Nanobody substitutions against bacterial phosphoheptose isomerase

The target, phosphoheptose isomerase: MSFDVTAFYKAEFAEQRAVAQATEAALQKPFAGLLTACVTSVRNGGKIMLFGNGGSAADAQHLATELTVRYKKDRPAIAAIALTTDSSALTAGGNDLGFDHIFARQIEALGRPGDIALGISTSGKSPNVVLALKQAKKMGLITAAFSGKGGGDLPGLAEHLLVVPSDTTARIQEMHITLGQMLCGAIEIELGYVK

The starting binder, a nanobody (VHH): EVQLVESGGGLVQAGGSLRLFCAASGFTSDIIFMAWLRQAPGKRREWVAMIFSDGSTYYADSVKDRFTISRDNAKNTVSLQMNSLKPEDTAIYFCAALVPLNGNTAGFVQHWGQGTQVTVSS

This is the structural model for those sequences.
Amino acid sequence: MSFDVTAFYKAEFAEQRAVAQATEAALQKPFAGLLTACVTSVRNGGKIMLFGNGGSAADAQHLATELTVRYKKDRPAIAAIALTTDSSALTAGGNDLGFDHIFARQIEALGRPGDIALGISTSGKSPNVVLALKQAKKMGLITAAFSGKGGGDLPGLAEHLLVVPSDTTARIQEMHITLGQMLCGAIEIELGYVK
Amino acid sequence: EVQLVESGGGLVQAGGSLRLFCAASGFTSDIIFMAWLRQAPGKRREWVAMIFSDGSTYYADSVKDRFTISRDNAKNTVSLQMNSLKPEDTAIYFCAALVPLNGNTAGFVQHWGQGTQVTVSS
């Protein structure tokens, strides 16, 4: 049987709609908790530190930019940084310390008590995300994560954990960027920067 | 121990009806939603219908207006009334439930039943 692109296209969107419905039902409460934590941190002079691998590294960079530059309208900068963009830190960290430590070392150097450490991991098992959250917790940062596939190793480690109820990596990542942009939008509203 | 047990599958002619049942036991926290999924031979598993704790529902476009999901929250049971069945509805049907891990929202566990076969002959 040859590949039926029309059936494939429809099936992909059908799955996306189902996962979005399930995500909306499951994540309202942890989303609100994360929002409160982020707003409190920024108001107290803290920052949001984001990290992840592959597509989640791109999400971290994307979301940090939404905060530091703007989301929809001009407003004051909001303190955030992605730990996925300094190629010297990543390559030296990987070469000298091991790839599991590339984010944890940046948390050690740059994190302060009350900052938000937000790990993005579709499996919830990425060793460099888990180690960074452990480091953050040890230093008094607020730990948060976006995940899927039941949360992996993140329950009990991430204080604010949003687990997308899906086993499909692509559907999880679609929800991660959705939730992340919603978070950026809600933060700027709660800070009083926009209406 | 958490269990989901499906029943009500069988052989039916096109245009006919079946009602599936799913009994849930062993849950110690509120169920966020219960759902039916299906997997036809050689195809990936797909969502069919969901029912949420507030009674709202979701249906895949392929089954909308033909299937009805119902839930008894007190007994943690869900059923799927399937009308106007087509050969394309032939699949193993699975019940699923999503529950908070340890009674909080820090994470979730998705539970699956073993499935029940539905075969629609032309």

The target site includes a helical stretch from E12 to A26, strand residues L161 and V163, and loop residues such as G150, P155 and P165. Numbering runs sequentially along each chain and follows no antibody scheme. All structures and outcomes here are computed, and none has been confirmed by experiment.

Each variant is made from, and compared with, the working design, meaning the best one so far. At first this is the starting nanobody, which has no reliably predicted position on the target.

Q: What happens when the binder takes I32V in CDR1, Y58W in CDR2, and L101Y and T105D in CDR3?

A: The modelled interaction is about the same, and the starting design stays. The substitutions shorten one side chain, enlarge two and add a negative charge. Neither design can be placed with confidence, so there are no contacts to compare.

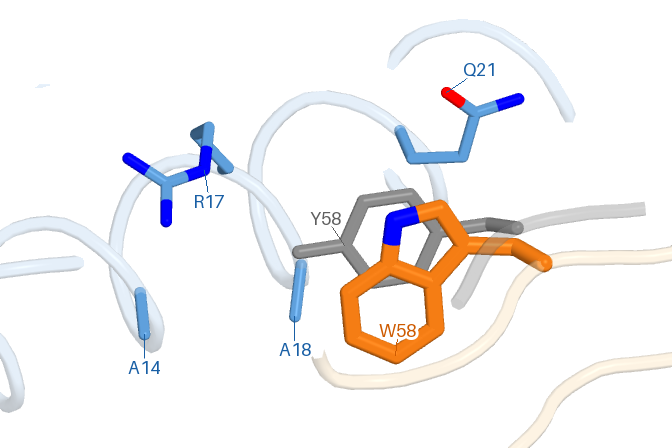
Y58W is shown with the old side chain in gray, the new one in orange, and target A14, R17, A18 and Q21 in blue. Here and below, any dashes link polar atoms that lie close in one sampled model; the description keeps to bonds found in a majority of the models.

Q: How does F52N, which trades a CDR2 aromatic ring for a small amide, fare?

A: The variant is a poorer predicted binder and is dropped. Losing a hydrophobic surface may be the cost, but without a dependable pose before or after, that is only a guess.

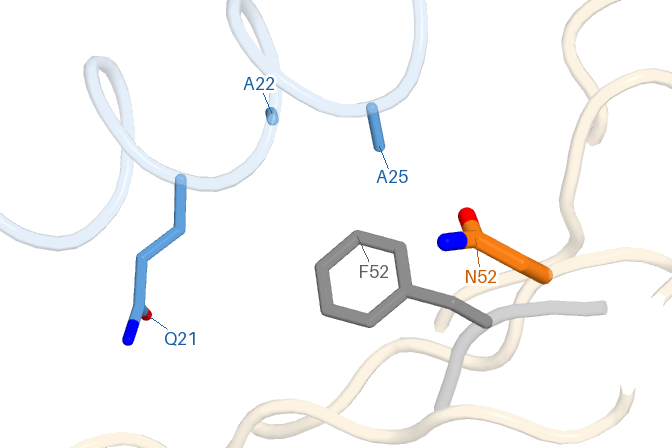
F52N is shown with target Q21, A22 and A25.

Q: What does L98W, near the start of CDR3, do?

A: The modelled interaction gets stronger, and L98W enters the working design. The nanobody now has a defined position, with its W98 resting against target P165. Aromatic faces pack well on proline rings, so the broad indole plausibly supplies an anchor that leucine does not.

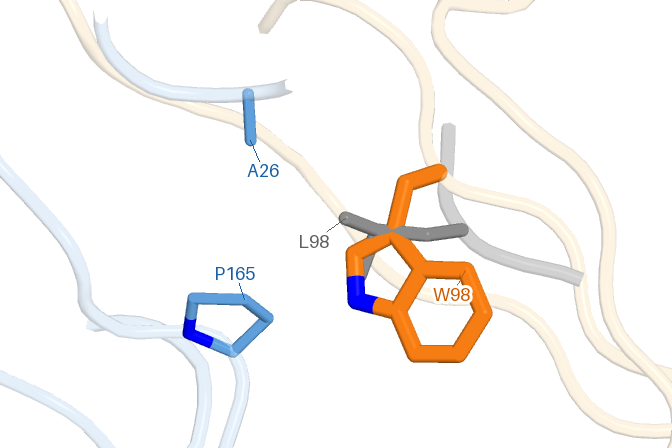
L98W is shown with target A26 and P165.

Q: What is the effect of Y58W alone, in CDR2?

A: Predicted binding hardly changes, so tyrosine stays. Either ring lies against A18 and Q21 of the target helix, and the larger one finds no new partner.

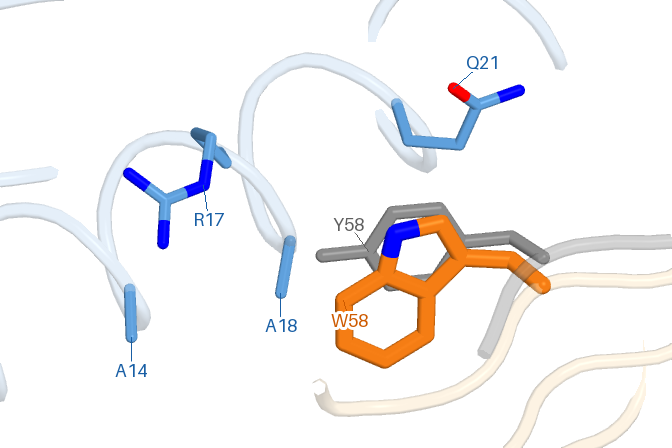
Y58W appears with target A14, R17, A18 and Q21.

Q: What about Y58G at the same position?

A: This substitution is computed to be highly unfavorable and is discarded. Glycine has no side chain to replace the packing of tyrosine on target A18 and Q21, and the whole pose becomes uncertain. Since tryptophan is tolerated, covering this patch seems to matter, though glycine may also loosen the binder's backbone.

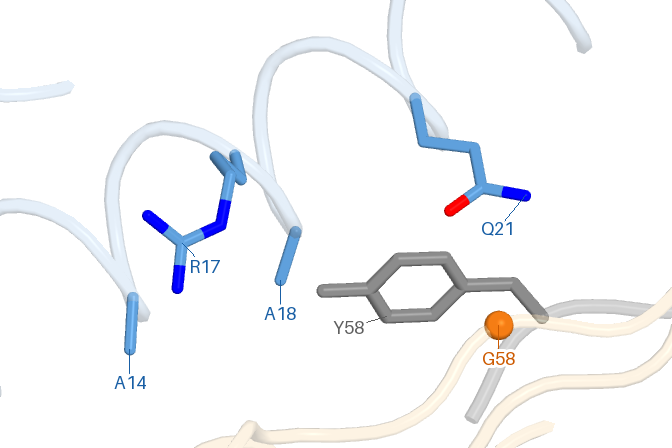
Y58G appears with target A14, R17, A18 and Q21.

Q: How does the design respond to F33Y in CDR1?

A: The modelled interaction gets much weaker, so phenylalanine remains. Binder F33 sits against target A22, whereas the tyrosine variant cannot be placed reliably. The only difference is a hydroxyl, which may crowd the helix or be buried without a hydrogen-bond partner.

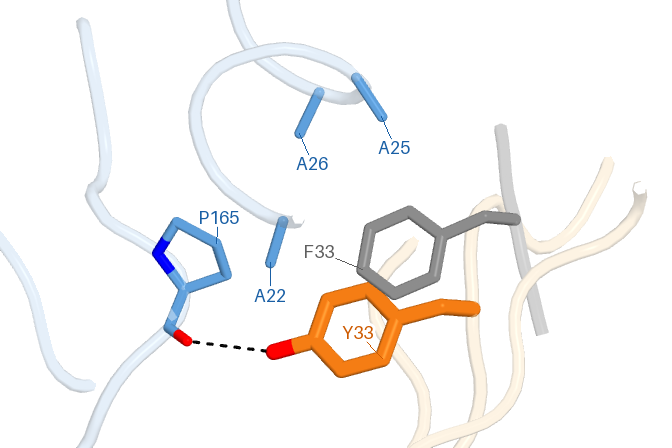
F33Y is drawn with target A22, A25, A26 and P165.

Q: What follows from F108S, which puts a small polar residue in CDR3?

A: The variant is a better predicted binder and becomes the working design. Binder F108 packs against target A26, L27, V163, V164 and P165, while serine only grazes A26, L27 and V163. The lost contacts do not explain the gain. Perhaps the bulky ring keeps the rest of the nanobody from seating well.

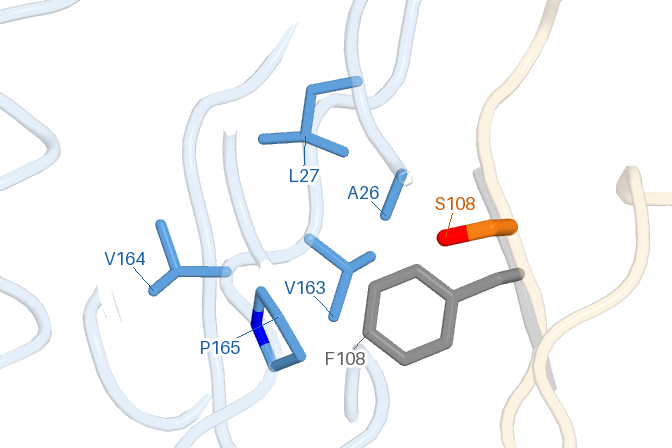
F108S is drawn with target A26, L27, V163, V164 and P165.

Q: How does A106V, also in CDR3, compare?

A: It is computed to be roughly neutral and is not carried forward. Binder A106 makes a backbone-to-backbone hydrogen bond with target L161. With valine, this gives way to light contact with target E159 and L161, suggesting that the bond is not decisive.

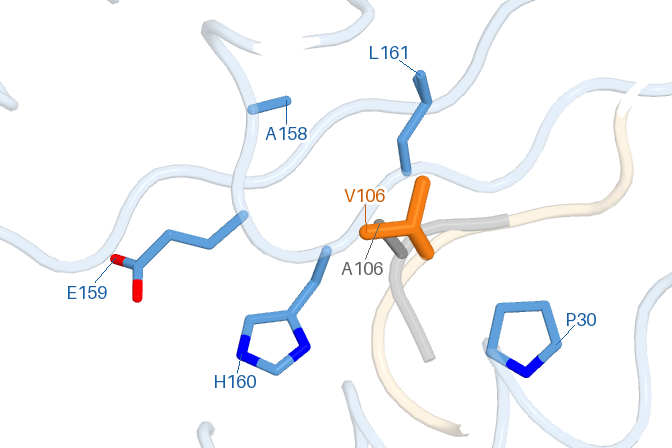
A106V is shown with target P30 and A158 through L161.

Q: What does Y58W do now that the working design carries S108?

A: Predicted binding is again essentially unchanged, and tyrosine is kept. Both rings cover target A18 and Q21, just as they do when the binder has F108.

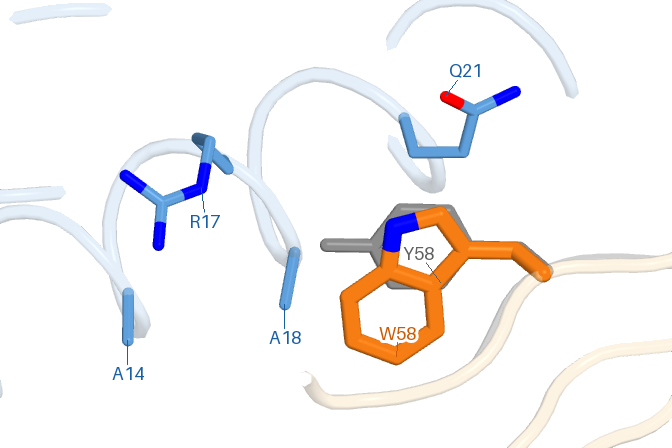
Y58W is drawn with target A14, R17, A18 and Q21.

Q: What comes of T105H in CDR3?

A: The modelled interaction holds about level, and threonine stays. Binder T105 brushes target K29, P30 and H160, while histidine settles against G33 and H160. Closer contact here brings no clear predicted benefit.

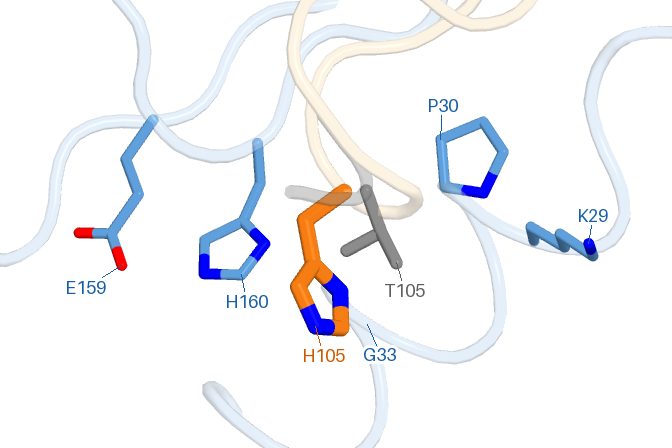
T105H is shown with target K29, P30, G33 and H160.

Q: How do I32V, F33L, F52P and T105P, spread over all three CDRs, fare together?

A: The variant is a far poorer predicted binder, and none of the four is kept. In the working design, F33 lies against target A22, A25 and A26, and F52 against Q21 and A25, while binder I32 and T105 make only glancing contacts. The variant has no dependable pose. Removing two rings from the helix face is a plausible cause, but the prolines could also distort their loops, and no single substitution can be blamed.

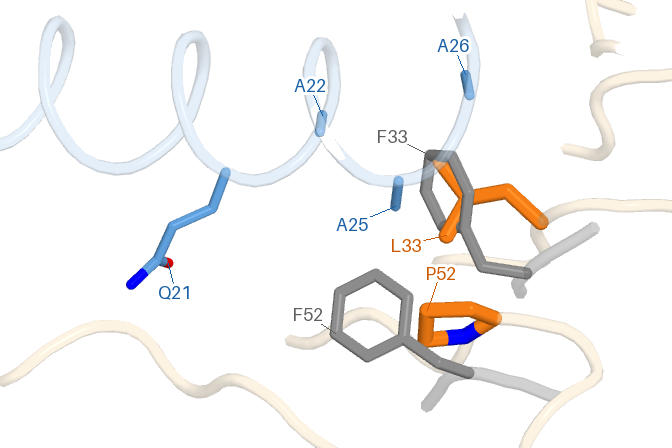
F33L and F52P appear with target Q21, A22, A25 and A26.

Q: What is the result of combining F33Y in CDR1 with W98S, T105S and S108R in CDR3?

A: The set is computed to be strongly unfavorable and is dropped. The nanobody's placement becomes uncertain. W98S removes the ring that rests on target P165, and S108R puts a long, charged side chain where serine skims the nonpolar target residues A26, L27 and V163. T105S trims a lightly engaged residue. F33Y is very costly alone in an earlier variant, so the share of the other three is unknown.

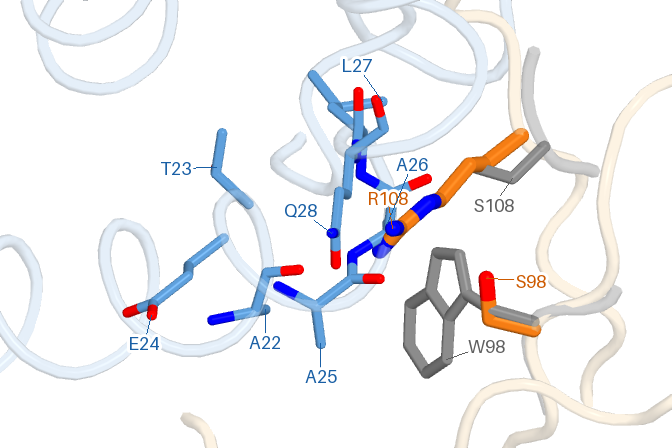
S108R and W98S are shown with the variant laid onto the earlier design's pose, beside target A22 through Q28.

Q: What happens when I32V and Y58W are joined by V109F and Q110M in CDR3?

A: The modelled interaction gets stronger, and all four enter the working design. Binder V109 has no consistent partner, whereas F109 packs against the hydrophobic strand residues L161 and V163 of the target. V32 sits against target A25, where isoleucine only grazes A25 and A26, and W58 still covers target A18 and Q21. Position 110 stays peripheral, trading light contact with target G150, P165 and D167 for light contact with K149 and P165.

The pose also shifts, bringing binder F33 onto target P165 and binder W98 onto target A26. The new packing of F109 is an appealing explanation, especially as Y58W alone is neutral, but no variant isolates it.

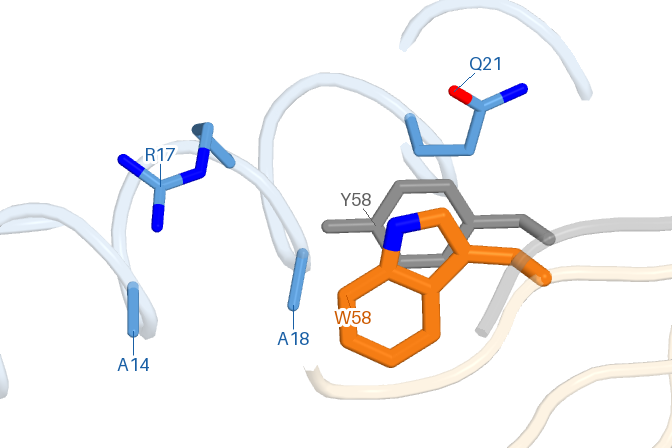
Y58W is shown with target A14, R17, A18 and Q21.

Q: How does S108D, which adds a negative charge to CDR3, compare?

A: It is computed to make little difference, so serine stays. In the shifted pose either residue just reaches target G150, which may leave the carboxylate room to remain in water. Binder F33 loses its contact with target P165 at no evident cost.

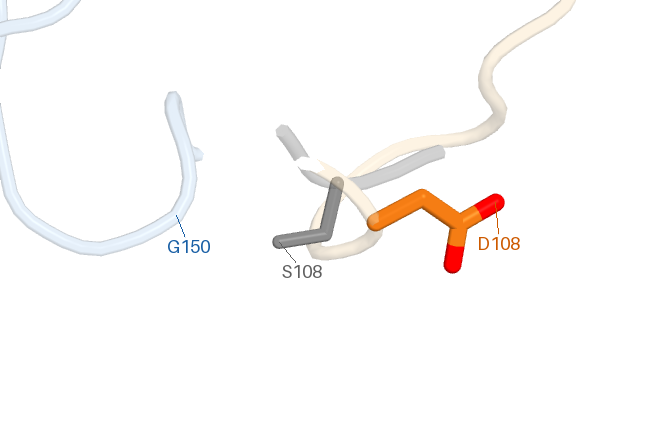
S108D appears with target G150.

Q: What is the effect of L101F in CDR3?

A: The variant is a much better predicted binder and becomes the working design. Leucine and phenylalanine both rest on target P155, and binder F33 comes away from target P165, so the contacts alone do not explain the size of the gain. A flat ring may fit the proline better than a branched chain does. The earlier set containing L101Y shows no gain, but it includes three other substitutions and lacks a settled pose.

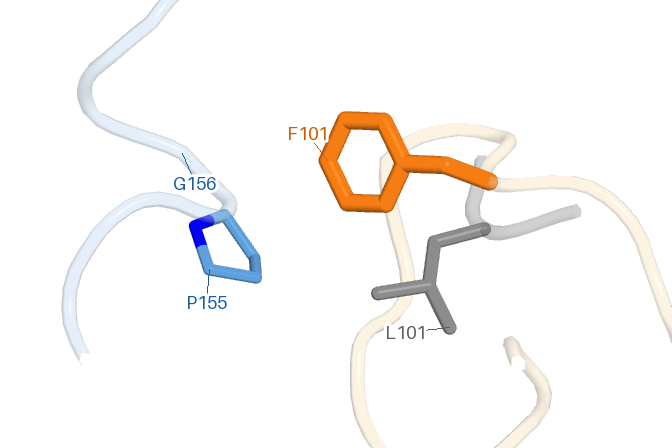
L101F is drawn with target P155 and G156.

This last working design is the best overall. It carries I32V, Y58W, L98W, L101F, F108S, V109F and Q110M, has a confidently modelled interface, and is a far better predicted binder than the starting nanobody.

Its sequence: EVQLVESGGGLVQAGGSLRLFCAASGFTSDIVFMAWLRQAPGKRREWVAMIFSDGSTWYADSVKDRFTISRDNAKNTVSLQMNSLKPEDTAIYFCAAWVPFNGNTAGSFMHWGQGTQVTVSS

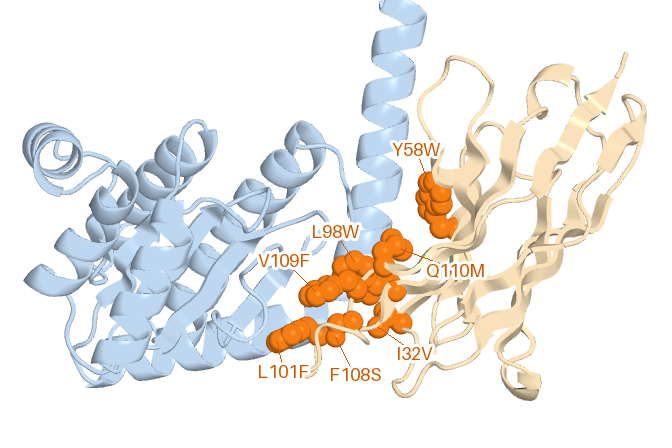
The whole final complex is shown with the target in pale blue, the binder in pale orange, and the side chains that differ from the start as orange spheres.

Against this target, the predictions favor aromatic side chains laid over prolines and an alanine-rich helix. The clearest gains from added rings come from binder W98, on target A26 and P165, and binder F101, on target P155. Binder F109 ends up against target P155 and V163, though its own contribution is untested. Along the helix, binder F33 covers target A22, F52 covers Q21 and A25, and either tyrosine or tryptophan at position 58 covers A18 and Q21. Binder V32, W47 and M50 add further packing. Two framework residues, neither of them varied, form modelled salt bridges: binder D61 with target R17, and binder R44 with target E12 and E15, despite the like charge of target R171 nearby.

At binder position 108 the predictions favor a small side chain, with serine preferred to phenylalanine and aspartate tolerated, while the larger residues tried singly at 105 and 106 offer no clear gain. They disfavor tyrosine at 33, glycine at 58, asparagine at 52, and combinations that strip rings from positions 33, 52 or 98.